Mutating a nanobody against a bacterial DUF2188 domain-containing protein

The starting design was a nanobody (VHH) that sat with all three CDR loops against its target, a bacterial DUF2188 domain-containing protein.

Target sequence: MTAKWRIEGYDTFSGEEYDLGGEFPSEAEAERSAQERLKEIEETQPASSSGGQEGIQDRVYVIAPDGSRRRILPR

Starting nanobody: QVKLEESGGGSVQTGGSLRLTCAASGRTFSAYVMGWFRQAPGKEREFVSGISMRGSVTGYADSVKGRFTISRDNAKNTVDLQMNSLKPEDTAIYYCAAKLGGSGFRLEEYFKYWGQGTQVTVSS

Predicted complex (target, then binder):
Amino acid sequence: MTAKWRIEGYDTFSGEEYDLGGEFPSEAEAERSAQERLKEIEETQPASSSGGQEGIQDRVYVIAPDGSRRRILPR
Amino acid sequence: QVKLEESGGGSVQTGGSLRLTCAASGRTFSAYVMGWFRQAPGKEREFVSGISMRGSVTGYADSVKGRFTISRDNAKNTVDLQMNSLKPEDTAIYYCAAKLGGSGFRLEEYFKYWGQGTQVTVSS
């Protein structure tokens, strides 16, 4: 009876989807990890330097056990 | 939270080849953009090559285009730099670097994780 939430990223510059790792028993735990990963990603992606296009940044999502996804927004 | 270790450096004559390997350990390697940088004596560290998380985008400094090839193997958690037609100007300490997530890989300030470096020496 283990719920398995996951977290994923999407690089809008390359079009690559990628796994951010981990399986989580709840949305709250997945969201905490996703926000930590998004913060790290943002520290290395100044908005103005992403391939020369403003506003292009990776997106981070939590993925529910049923496959539905929700984007985690910057705080 | 990735540790990087370079190998494959050494001495070679002009025109020779070397293959550098960067082994990664730690969290989800496939989520990291990887790069190679180098620093020659008395010079600032410079970009050599970069590769996106799945390898669909690669980049090279003009000075190495056509001679160096970057590749990665996400099953083995490695990134390689095949260096052909080596010149004395390629003599440097070569560093593997990683950053979480995509976007640019040409500036060293984009990268959070660094290996210790491996020496490449090209003699005439």

Numbering runs sequentially along each chain, with no antibody scheme. CDR2 gathered around a target strand, where binder S52, M53, R54 and S56 hydrogen bonded to E16. CDR1 rested on target Y18 and L20. In CDR3, L100 lay against target L20 and the helix residues R37, E40 and I41, while the G102 backbone bonded to target Q45 and D58. Every structure here, like every gain, loss or tie, was computed rather than measured.

The first mutant was S52→Y, replacing a CDR2 serine that hydrogen bonded to target E16. The modelled interface was essentially unchanged, and the parent sequence stayed. Tyrosine lay against target F13, S14 and E16, but the hydrogen bond went, as did the contacts of binder M53 with target D11 and binder V57 with target S14. Gains and losses probably cancelled.

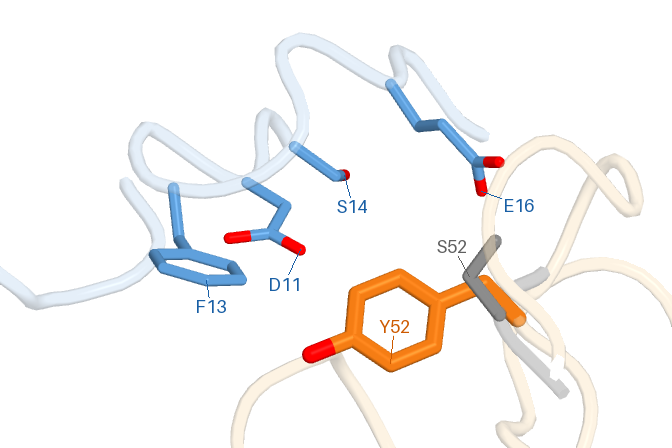
S52→Y with target D11, F13, S14 and E16, showing the old side chain in gray, the new in orange and target residues in blue. In every panel, a dashed line is a polar contact in that particular model; some don't hold up in repeat predictions, and the text doesn't count them.

G101→M changed a CDR3 glycine that lightly touched target Y18, I41, Q45 and D58. The modelled interface deteriorated sharply. No reliable pose emerged, so there were no new contacts to read, but a glycine surrounded like this probably left too little room for methionine.

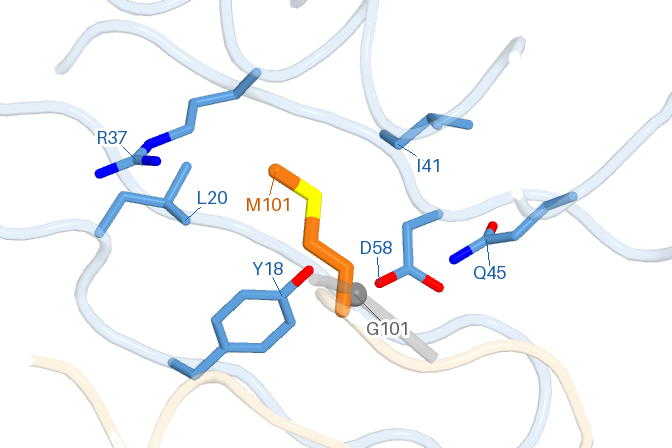
G101→M with target Y18, L20, R37, I41, Q45 and D58.

T28→S/K99→T altered a CDR1 threonine resting on target L20 and a CDR3 lysine grazing target T44 and Q45. A large deterioration followed, and the nanobody could not be placed with confidence. The lysine may have supported the shape of CDR3, or the threonine's methyl group may have mattered; their effects could not be separated.

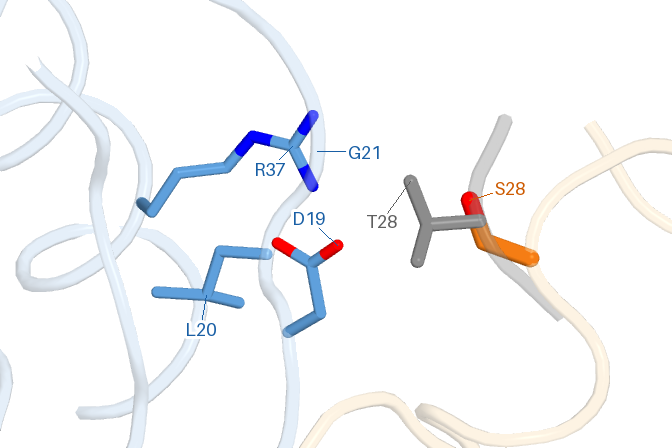
T28→S with target D19, L20, G21 and R37.

F105→R replaced a CDR3 phenylalanine that had no consistent contact with the target. The modelled interface improved, and this mutant became the parent sequence. Arginine only brushed target T44 and Q53, while binder Y110 gained contact with target T44. A flexible, polar side chain plausibly suited this polar surface better than a phenyl ring, though such light contacts explained little.

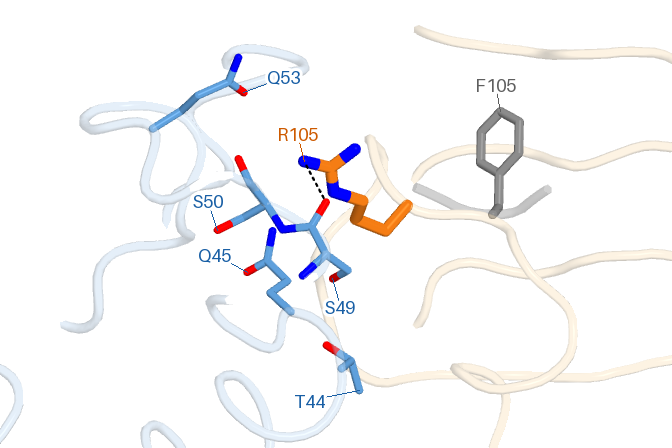
F105→R with target T44, Q45, S49, S50 and Q53, the old binder overlaid on the new pose.

L107→R/Y110→N changed two CDR3 residues: the leucine had no regular target partner, and the tyrosine leaned on target T44 and P46. Together the mutations improved the modelled interface, and both were carried forward. N110 hydrogen bonded to target S49 and the backbone of target T44, and R107 touched S49. Binder R105 also settled against target Q45, and both it and the S103 backbone bonded to target Q57. Trading a bulky ring for a small amide may have let CDR3 fit more closely, although neither mutation was tested alone.

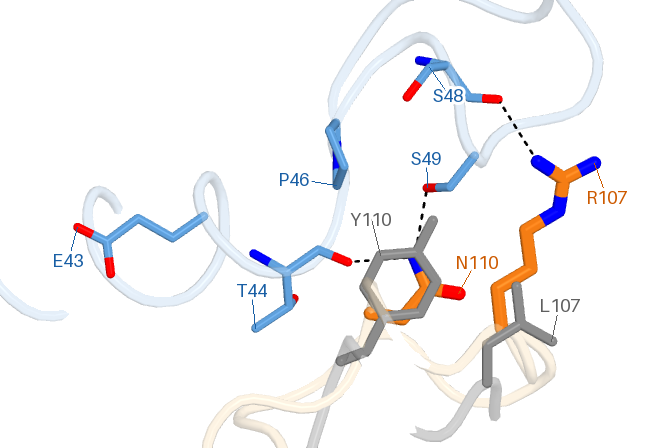
L107→R/Y110→N with target E43, T44, P46, S48 and S49.

G102→N put a side chain on the CDR3 glycine whose backbone bonded to target D58. The modelled interface deteriorated badly, leaving no trustworthy pose. Glycine permits close approaches and backbone angles that are difficult for other residues, and either might have been needed here.

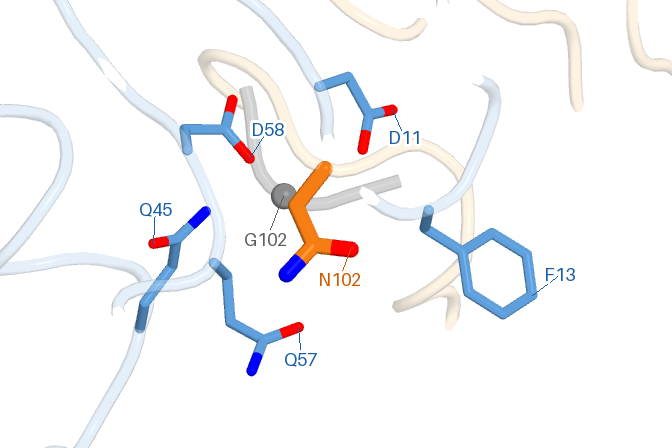
G102→N with target D11, F13, Q45, Q57 and D58.

In CDR2, R54→L replaced an arginine that lay against target E16, bonded to it through its own backbone, and also bonded to the backbone of target E17. The modelled interface held level, and the parent sequence kept arginine. Leucine preserved the E16 interactions and lost the bond to E17, suggesting that this bond and the positive charge contributed little.

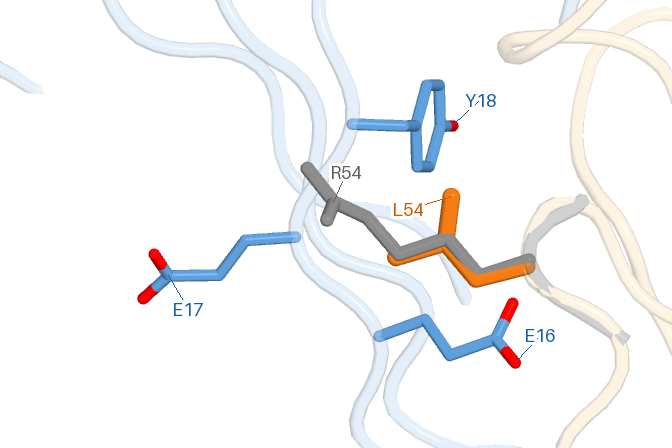
R54→L with target E16, E17 and Y18.

T28→N/S52→T paired mutations in CDR1 and CDR2. In the parent sequence, T28 now hydrogen bonded to target R37, and S52 to target E16. This time the modelled interface deteriorated. N28 lost the R37 bond and only skimmed target D19, L20 and G21, whereas T52 kept its bond and added contact with target S14. That made position 28 the likelier cause, without proving it.

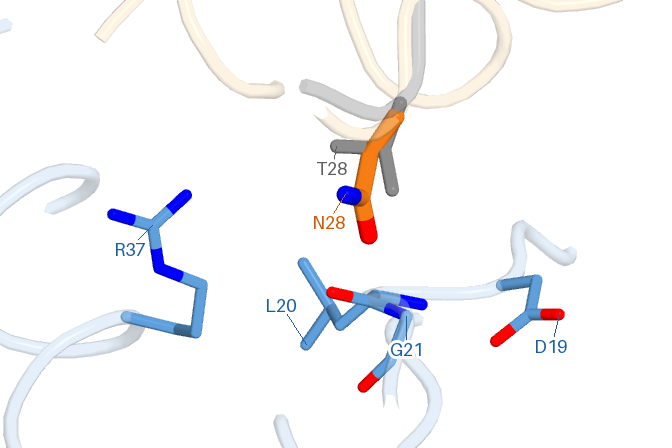
T28→N with target D19, L20, G21 and R37.

G104→P changed a CDR3 glycine in faint contact with target F13. The result was a steep deterioration. Proline made no lasting contact itself. Binder S103 and R105 gained contacts with target F13 and P46 respectively, but the backbone bonds from binder G55 to target E16 and binder S103 to target D11 disappeared, along with the contact between binder M53 and D11. Proline's rigid ring probably reshaped the loop at its neighbors' expense.

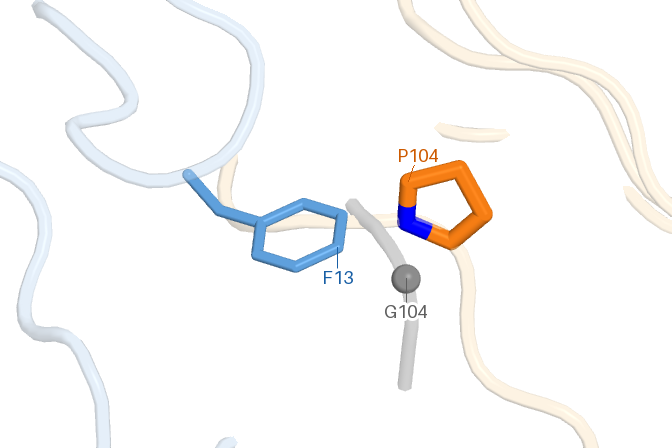
G104→P with target F13.

R107→E reversed the charge of a CDR3 residue lying against target S49. It made no appreciable difference to the modelled interface and was not kept. Glutamate had no consistent target contact, so the arginine seemed dispensable, which pointed toward Y110→N as the more useful half of the earlier pair.

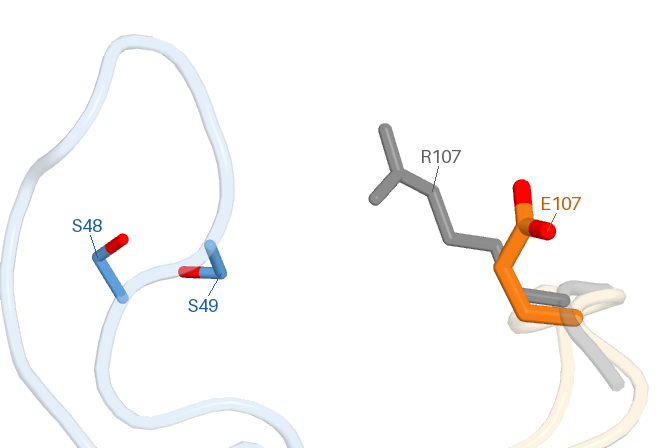
R107→E with target S48 and S49.

S30→D/Y32→F altered CDR1, where the serine grazed target Y18 and the tyrosine hydrogen bonded to target E40. The modelled interface deteriorated. D30 still grazed Y18, but F32, lacking the hydroxyl, no longer held any regular contact. The lost bond was a plausible cause, though adding negative charge against an acidic target could also have contributed.

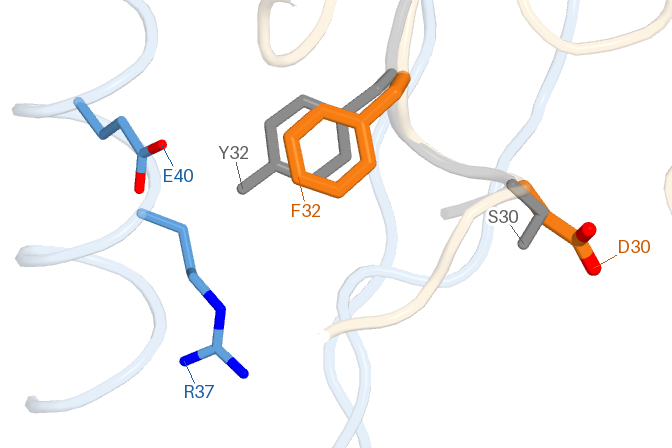
S30→D/Y32→F with target R37 and E40.

N110→G removed the CDR3 amide that bonded to target S49 and the T44 backbone. Here the modelled interface deteriorated severely. Glycine kept only a glancing contact with T44, binder S103 and R105 lost their bonds to target Q57, and R105 left target Q45. The asparagine apparently helped hold a longer stretch of CDR3 in position, which small size alone could not do.

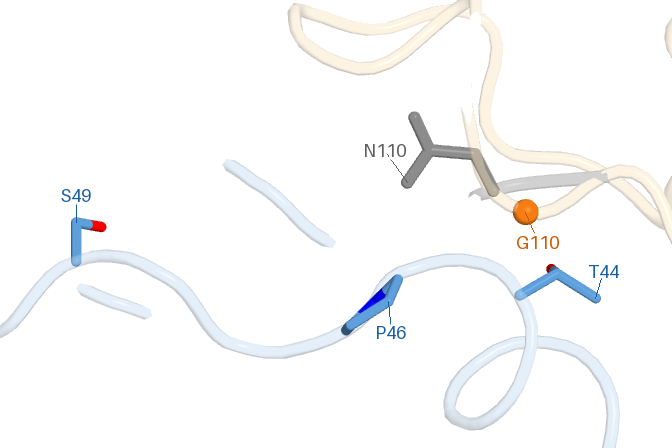
N110→G with target T44, P46 and S49.

S30→R replaced the CDR1 serine that lightly touched target Y18. The modelled interface came out about even, so serine stayed. Arginine formed a salt bridge with target D19, and binder Y32 gained a hydrogen bond to target R37. The added contacts did not explain the tie, although exposed salt bridges often yield little because water competes for both charges.

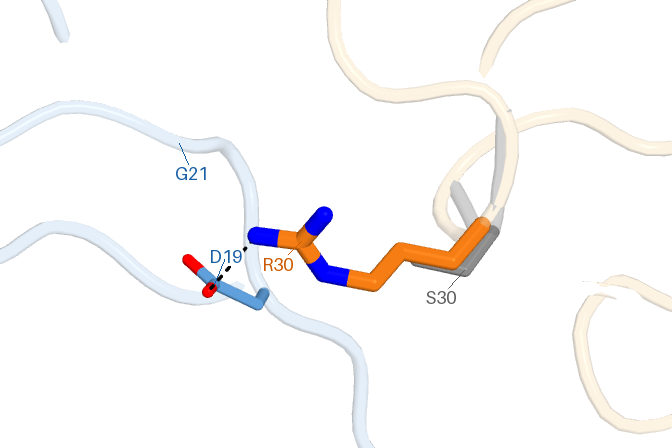
S30→R with target D19 and G21.

R105→H changed the CDR3 arginine that rested on target Q45 and bonded to target Q57. A large deterioration resulted. Histidine found no stable partner, the bond from binder S103 to Q57 vanished, and binder N110 touched target T44 without bonding to its backbone. Histidine was probably too short to stand in for arginine, consistent with the original phenylalanine's lack of contact.

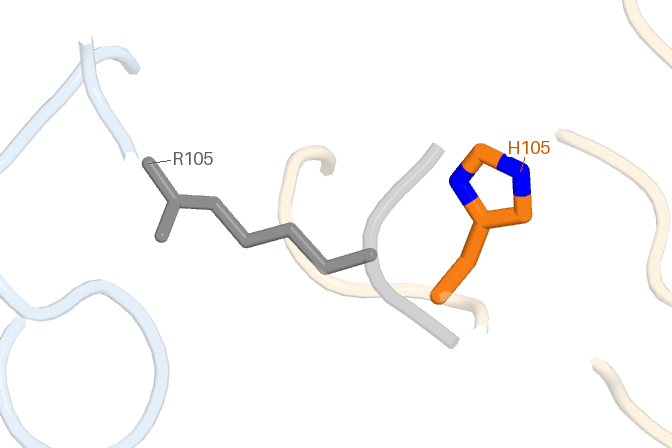
R105→H with the old binder overlaid on the new pose and no target residue near enough to draw.

S30→D/G101→A changed the CDR1 serine beside target Y18 and the CDR3 glycine that now skimmed target D11, Y18 and D58. The modelled interface deteriorated greatly, and the pose shifted. A101 pressed on Y18, binder R106 met target F13 and formed a salt bridge with D11, and binder R105 bonded to the target P46 backbone. Meanwhile binder A31, K99 and L100 lost contact with target Y18, T44 and L20 respectively. Given the methionine result, even a methyl group at 101 may have displaced the nanobody, but S30→D could not be cleared.

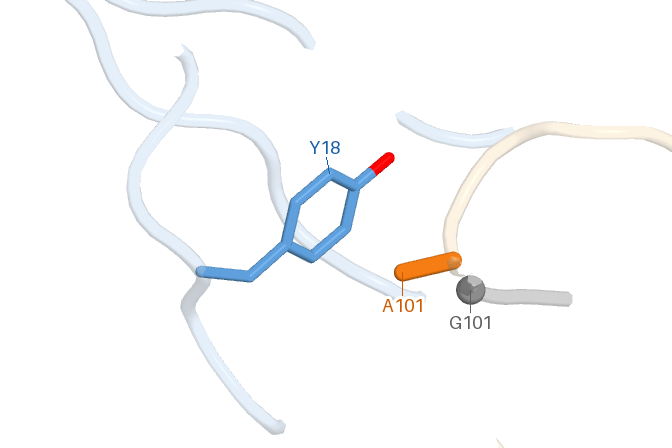
G101→A with target Y18, the old binder overlaid on the new pose.

G102→D/R105→F replaced the CDR3 glycine bonded to target D58 and the arginine engaging target Q45 and Q57. The deterioration was severe, with no dependable pose to inspect. Either mutation might have sufficed: aspartate likely brought bulk and negative charge beside D58, and phenylalanine undid an earlier gain.

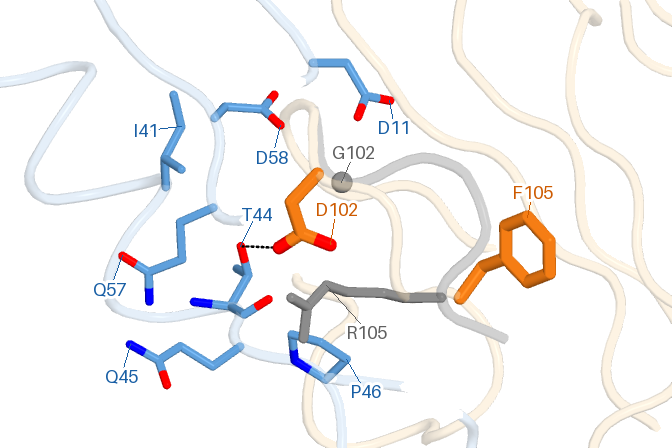
G102→D/R105→F with target D11, I41, T44, Q45, P46, Q57 and D58.

M53→N changed a CDR2 methionine that lay against target D11 and Y18 and bonded through its backbone to target E16. The modelled interface improved, and asparagine entered the parent sequence. It retained the E16 bond and the Y18 contact but no longer touched D11. Elsewhere binder K112 and Y113 settled against target E40, while binder S56 eased off target E16 and binder K99 off target T44. A shorter, polar residue may have suited these acidic surroundings, though no new local bond accounted for the gain.

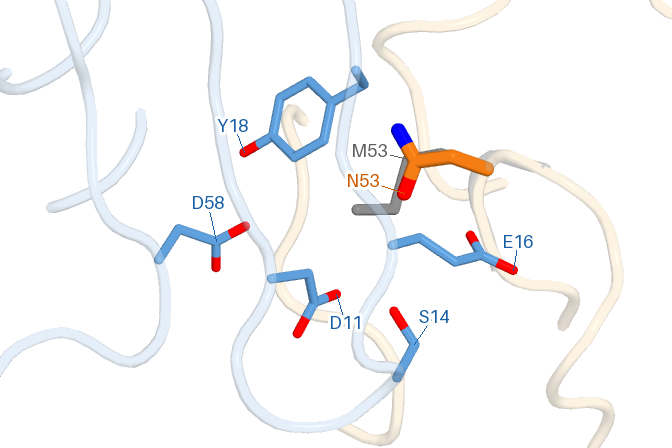
M53→N with target D11, S14, E16, Y18 and D58.

N53→D/G55→A altered that asparagine, with its contacts to target E16 and Y18, and a CDR2 glycine just touching E16. The modelled interface deteriorated sharply. D53 kept those contacts but placed a negative charge near target D11 and E16, while A55 still only brushed E16. In CDR3, L100 gained a backbone bond to target Q45 and R105 reached target P46 and E54, but the bonds to target Q57 were lost and R107 left target S49. Repulsion was the likeliest explanation, although alanine could also have strained the CDR2 turn.

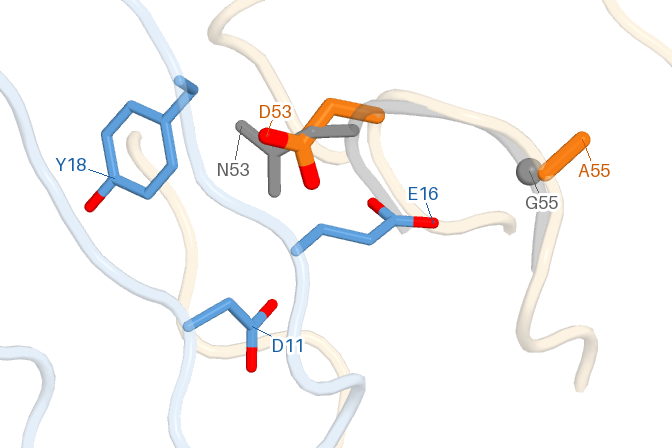
N53→D/G55→A with target D11, E16 and Y18.

The best design overall carried M53→N/F105→R/L107→R/Y110→N. Its modelled interface was greatly improved over the start and was predicted with confidence.

Final nanobody: QVKLEESGGGSVQTGGSLRLTCAASGRTFSAYVMGWFRQAPGKEREFVSGISNRGSVTGYADSVKGRFTISRDNAKNTVDLQMNSLKPEDTAIYYCAAKLGGSGRRREENFKYWGQGTQVTVSS

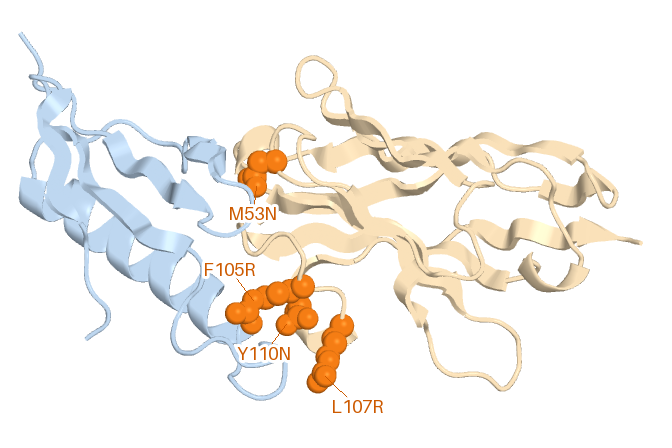
The whole final complex, with the target in pale blue, the binder in pale orange and side chains that differ from the start as orange spheres.

Against this target, the predictions favored a close-fitting, largely polar CDR3. At binder position 105 they preferred a long hydrogen bond donor, arginine, reaching target Q45 and Q57. At 110 they preferred a compact amide bonding to target S49 and the T44 backbone. Binder G102 and S103 supplied backbone bonds to the patch of target D11, Q57 and D58, while L100, never mutated, provided nonpolar contact with the target helix and L20. In CDR2, positions 52, 53, 54 and 56 held target E16 through hydrogen bonds, with neutral asparagine the best residue tried at 53.

The predictions argued for keeping glycine at binder 101, 102 and 104, and against rings at 105 or glycine at 110. Less directly, since the evidence came from paired mutations, they favored retaining binder T28, Y32 and K99 and keeping acidic side chains away from target D11, E16 and D58. Binder positions 30, 52, 54 and 107 each tolerated a very different side chain, but added contacts there, even a salt bridge, did not on their own improve the modelled interface.